The target is a SnoaL-like domain-containing protein from Atheliaceae.

Target sequence: MYSPTVRTRLELANAWMGTFNHWDLSGMLSYMTEAQDFLYSYMPASLGMAPKSRREFLHYSTFMKNVIPNLEISVISVYDSASSMGPVVAHVEGRAISTRTGALFYQEYMMLIYIRSERGQLKIHRVDEFADTRFVHEYFTAEKQHGRRAMATPVCSKL

Starting minibinder sequence: SDARLRRRARRALSSPLGSADFLFDEEDVELVIDRALARFRASSSSSSLSRRERLGEALVRSLAPNADPETYEIFHDFFAYGEPPRSFLR

Every structure here, and every gain, loss or unchanged result, was estimated by computation rather than measured.

## Step 1: positions 23 and 75

Swapping the binder's L to N at position 23 and F to V at position 75 was predicted to be very damaging. L23 had rested against target F140, and F75 against target T62, F63 and L159. The variant could not be placed reliably, so lost hydrophobic contact is only a likely cause. The starting design remained the baseline.

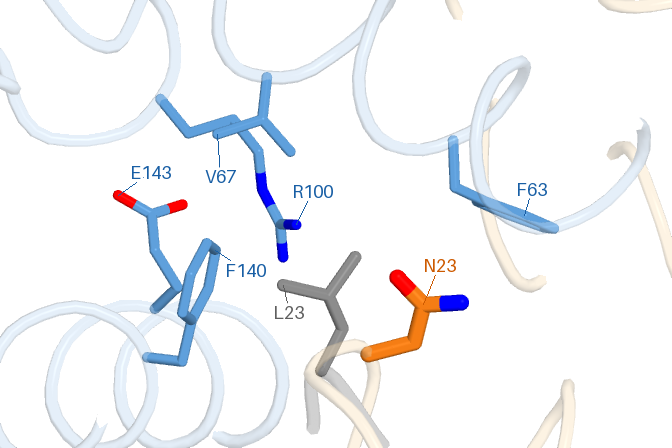
L to N at position 23, with the old side chain gray, the new one orange, and target residues including F63, V67 and F140 blue. Each close-up shows one of several predicted models, with close polar atoms joined by dashes; the text goes by what most predictions agree on, which may be fewer bonds.

## Step 2: positions 64 and 88

With A to L at position 64 and F to E at position 88, the design ranked higher and became the baseline. A64 had touched target L159, whereas the longer leucine reached target F63 and N66. E88 gave up the phenylalanine's contacts with target L25, S26, L29, R54 and L58. Elsewhere, binder D21 gained a salt bridge to target K52. The leucine plausibly outweighed the losses, though neither swap was tested alone.

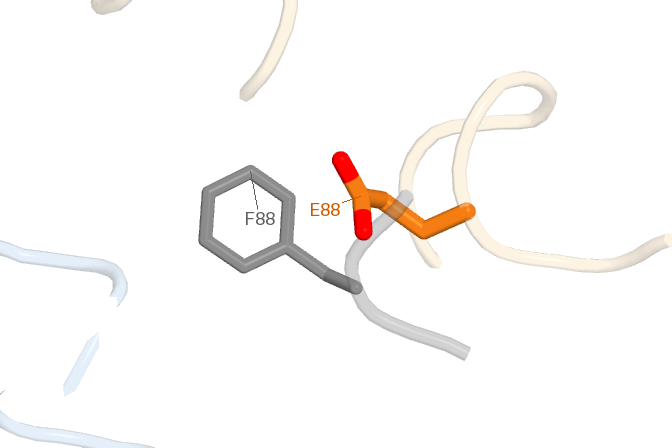
F to E at position 88, with the old binder overlaid on the new pose and no target residue close enough to draw.

## Step 3: positions 16, 22 and 88

The modelled interaction got stronger with P to L at position 16, F to D at position 22 and E to Y at position 88, and all three were kept. L16 settled against target H59 and F63, which proline had only grazed. D22 covered less hydrophobic surface than F22, but stayed against target Y60 and F140 and hydrogen-bonded to Y60. Y88 recovered target L25, S26 and L58 and a backbone hydrogen bond to R54, suggesting that this patch suits a large ring.

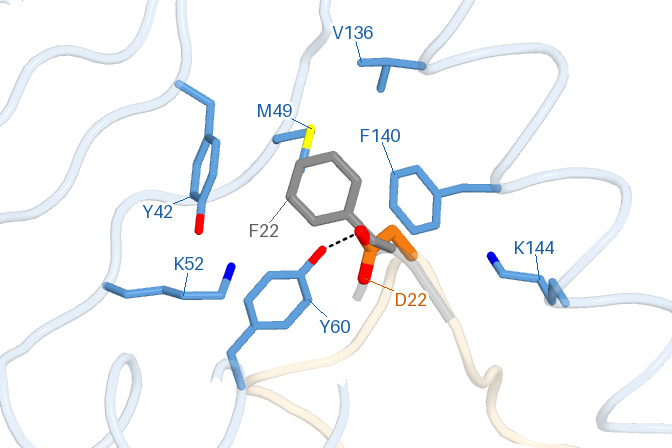
F to D at position 22, shown with target residues including Y42, M49, Y60 and F140.

## Step 4: positions 31 and 74

L to Q at position 31 and I to W at position 74 together ranked far below the baseline. L31 had contacted target M151, and I74 target L58. No dependable arrangement emerged for the variant. Glutamine may have been too polar for the methionine, or tryptophan too bulky for its site.

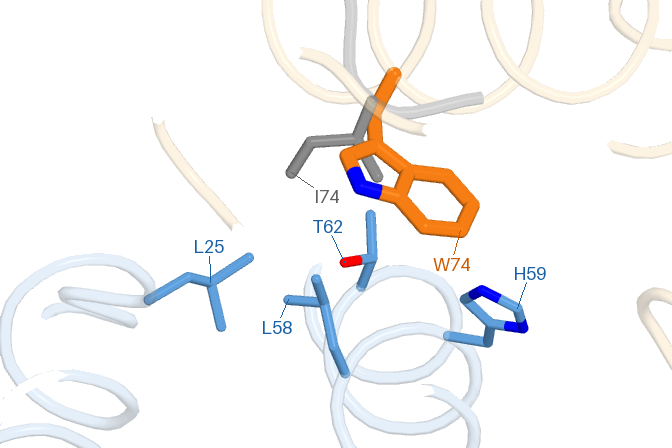
I to W at position 74, with target L25, L58, H59 and T62.

## Step 5: positions 70, 74 and 75

E to T at position 70, I to L at position 74 and F to E at position 75, all in the binder's fourth helix, were expected to hurt badly. E70 had formed a salt bridge with target K65, I74 had met target L58, and F75 had lain across target H59, T62 and F63. The new contacts were uncertain, but putting a charge in place of a well-packed ring is usually costly.

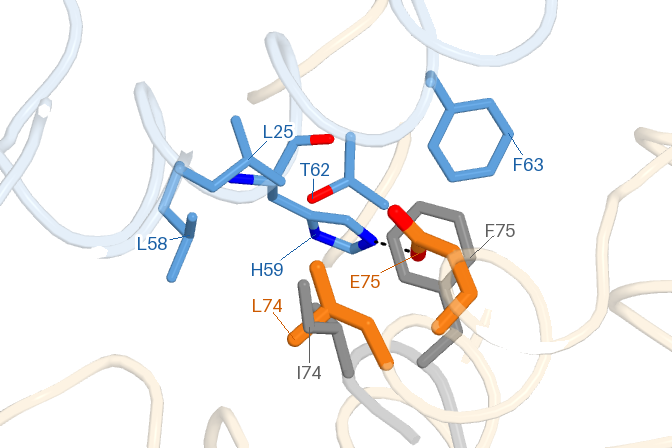
F to E at position 75 and I to L at position 74, with target L58, H59, T62 and F63.

## Step 6: positions 70 and 78

After E to Y at position 70 and F to L at position 78, the modelled interaction got much weaker. Y70 still touched target L25 but could not supply the salt bridge to K65. L78 stayed on target H59, yet binder L16 and L17 both lost target F63. The missing charge or the loosened first helix could have contributed.

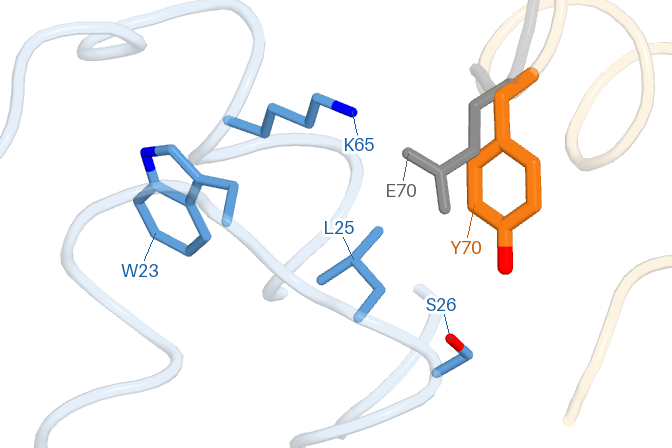
E to Y at position 70, with target W23, L25, S26 and K65.

## Step 7: positions 31 and 75

The design with L to I at position 31 and F to K at position 75 ranked far lower. I31 preserved the contact with target M151. K75 remained against target T62 and F63 and even hydrogen-bonded to T62 and the H59 backbone. Those bonds probably could not repay the cost of removing a ring and partly burying a charge.

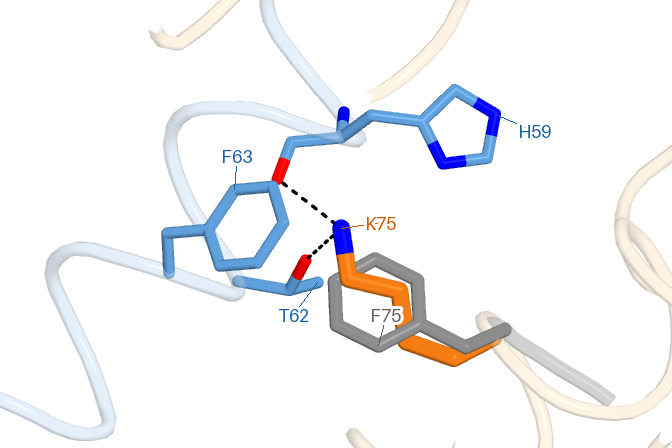
F to K at position 75, beside target H59, T62 and F63.

## Step 8: positions 19, 39 and 70

Combining S to G at position 19, R to Q at position 39 and E to N at position 70 was predicted to be highly damaging. S19 had touched target E56 and made a backbone hydrogen bond to K52, while R39 had only brushed target V155. With no trustworthy placement, the cause is unclear: glycine may have destabilized the first helix, and N70 lacked the charge to pair with target K65.

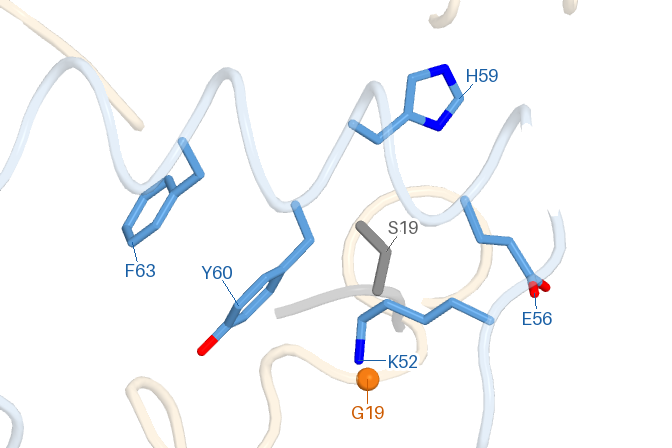
S to G at position 19, with target residues including K52, E56 and Y60.

## Step 9: positions 27 and 87

E to Y at position 27 and S to R at position 87 were predicted to be advantageous, and both entered the baseline. Position 27 traded a salt bridge with target R148 for packing against it, a reasonable exchange because aromatic rings sit well on arginine. Position 87 had no consistent target contact before or after, so the contacts cannot explain any contribution from it.

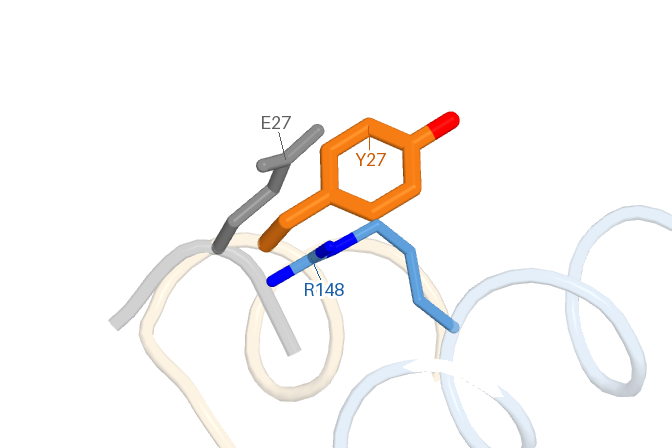
E to Y at position 27, next to target R148.

## Step 10: positions 23 and 25

The loop swaps L to K at position 23 and D to E at position 25 greatly weakened the modelled interaction. K23 left the leucine's hydrophobic site on target V67 and F140, and E25 lost the aspartate's salt bridge to target R148 despite having the same charge. Binder D22 also came away from target Y60 and F140, suggesting that the loop's contacts depend on one another.

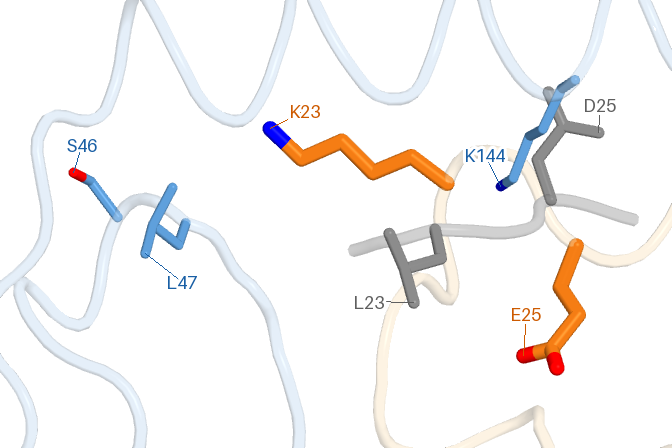
L to K at position 23 and D to E at position 25, with the old binder overlaid on the new pose near target S46, L47 and K144.

## Step 11: positions 28 and 90

D to N at position 28 with R to Q at position 90 ranked far lower. N28 kept its contact with target M151, while position 90 exchanged target E34 for a backbone hydrogen bond to R54. Binder L17 lost target F63 and binder D22 sat less closely on target Y60, but these modest changes do not readily explain so large a drop.

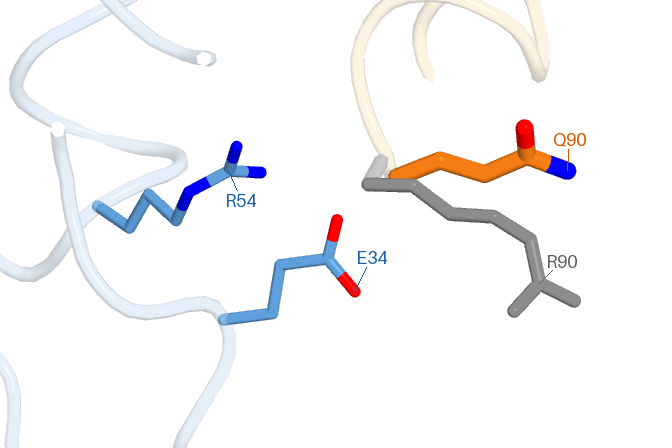
R to Q at position 90, with target E34 and R54.

## Step 12: positions 28 and 71

D to V at position 28 and T to E at position 71 were predicted to be tolerated, ranking about level with the baseline. V28 still met target M151. E71 retained the threonine's partners, target T62 and N66, and added a salt bridge to K65 and a hydrogen bond to the N66 backbone. The extra polar contacts brought no net gain, and neither swap was kept.

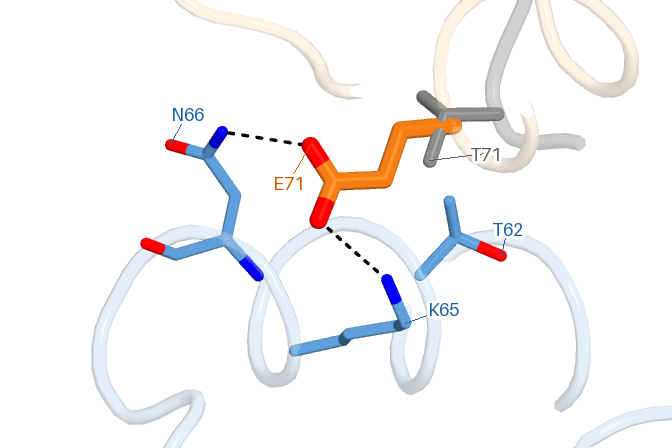
T to E at position 71, among target T62, K65 and N66.

## Step 13: positions 70 and 75

E to D at position 70 and F to I at position 75 were expected to hurt severely. The shorter D70 hardly reached target K65, and I75 kept target T62 but lost H59 and F63. Preserving charge and hydrophobicity was apparently not enough without the original reach and shape.

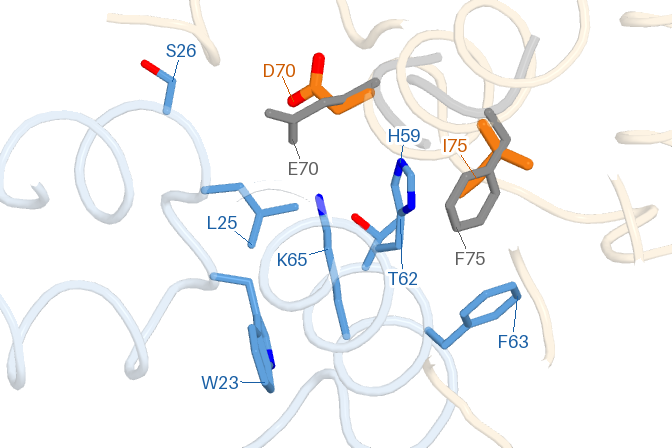
F to I at position 75 and E to D at position 70, with target residues including H59, T62, F63 and K65.

## Step 14: positions 28 and 68

Pairing D to N at position 28 with D to E at position 68 weakened the modelled interaction. N28 again stayed on target M151, but E68 lost the aspartate's salt bridge to target K65. That loss is a plausible cause, although N28 had now appeared in two lower-ranked designs.

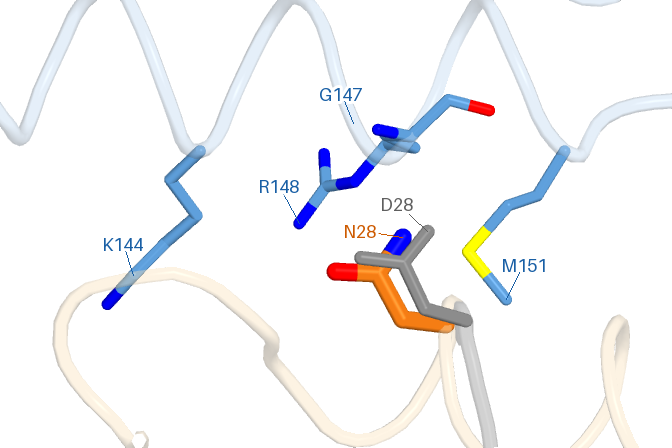
D to N at position 28, with target K144, G147, R148 and M151.

## Step 15: positions 78 and 88

F to L at position 78 plus Y to H at position 88 ranked far below the baseline. L78 still touched target H59, but the smaller, more polar H88 left the patch around target L25 and L58. Binder L16, L17 and A20 all lost target F63. The resemblance to step 6 hints that F78 helped seat the first helix.

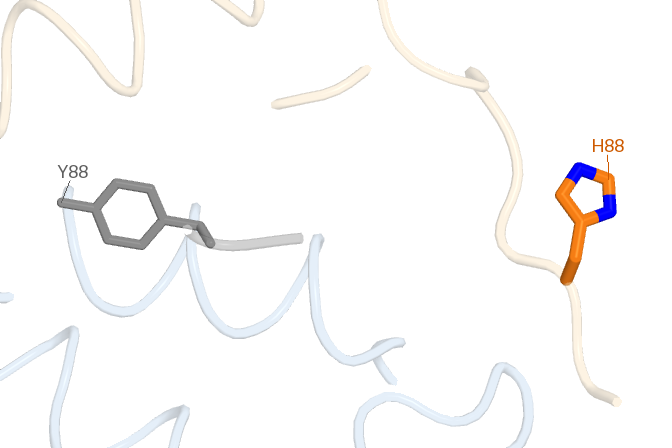
Y to H at position 88, with the old binder overlaid on the new pose and no target residue near enough to show.

## Step 16: positions 38, 62 and 71

A to E at position 38, S to T at position 62 and T to I at position 71 were expected to hurt. The first two positions had little or no target contact either way. I71 lay against target T62, K65 and N66 but lacked the threonine's hydrogen bond to N66, and binder D68 lost its salt bridge to K65. These polar losses may explain the decline.

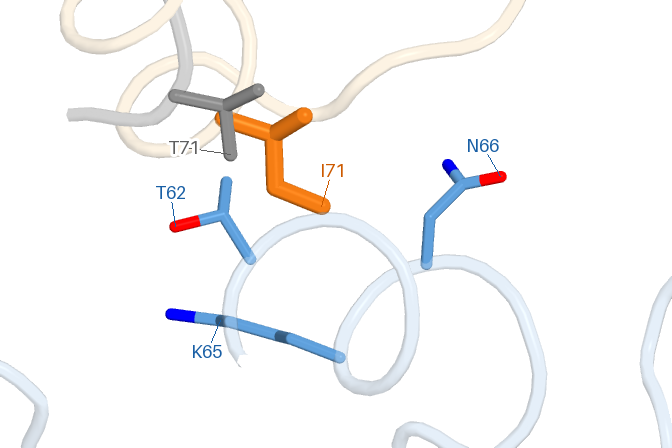
T to I at position 71, with target T62, K65 and N66.

## Step 17: positions 17 and 23

The modelled interaction became far weaker with L to M at position 17 and L to E at position 23. M17 held on to target F63, but E23 abandoned target V67 and F140. The binder shifted, and its A20 lost target Y60 and F63. As in steps 1 and 10, a polar residue seemed a poor substitute for L23.

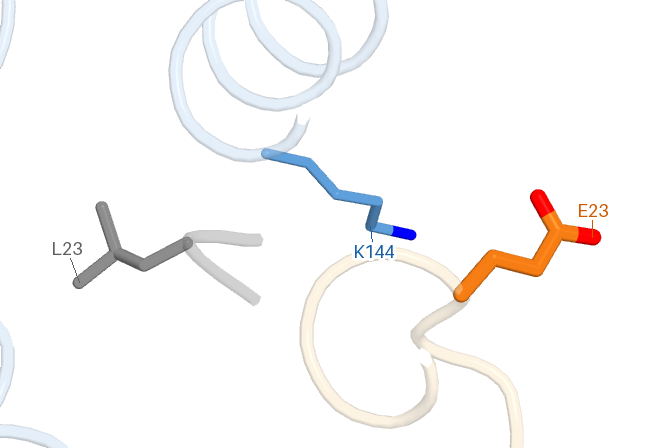
L to E at position 23, with the old binder overlaid on the new pose near target K144.

## What this target wants

The best design came from step 9 and ranked far higher than the start, carrying L16, D22, Y27, L64, R87 and Y88 in a confidently predicted complex.

Final sequence: SDARLRRRARRALSSLLGSADDLFDEYDVELVIDRALARFRASSSSSSLSRRERLGEALVRSLLPNADPETYEIFHDFFAYGEPPRRYLR

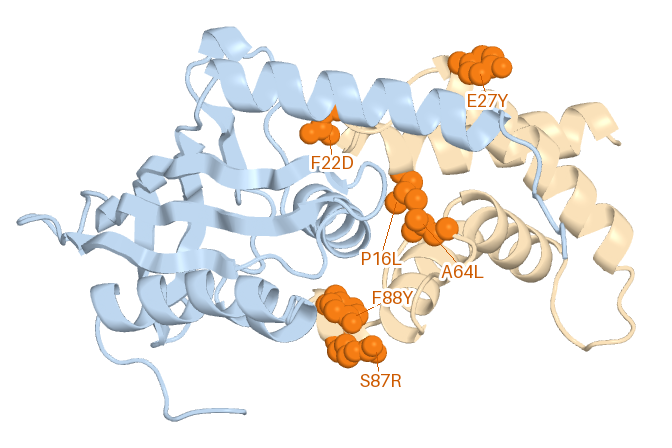
The final complex, with the target pale blue, the binder pale orange and side chains that differ from the start as orange spheres.

The predictions favor a hydrophobic cluster around target H59, T62 and F63, supplied by binder leucines at 16, 17 and 64 and phenylalanines at 75 and 78. They also favor binder L23 against target V67 and F140, and tyrosines at 88, beside target L25 and L58, and at 27, against target R148. Around these, the preferred polar pairings are binder D22 with target Y60, D25 with target R148, D68 and E70 with target K65, and a hydrogen-bonding residue at 71 with target N66.

Because swaps always came in groups, these assignments are inferences. The predictions argue most consistently against replacing binder F75, making position 23 polar or charged, and shortening or neutralizing E70. They also caution against assuming that a similar side chain, such as glutamate for aspartate, will keep a contact.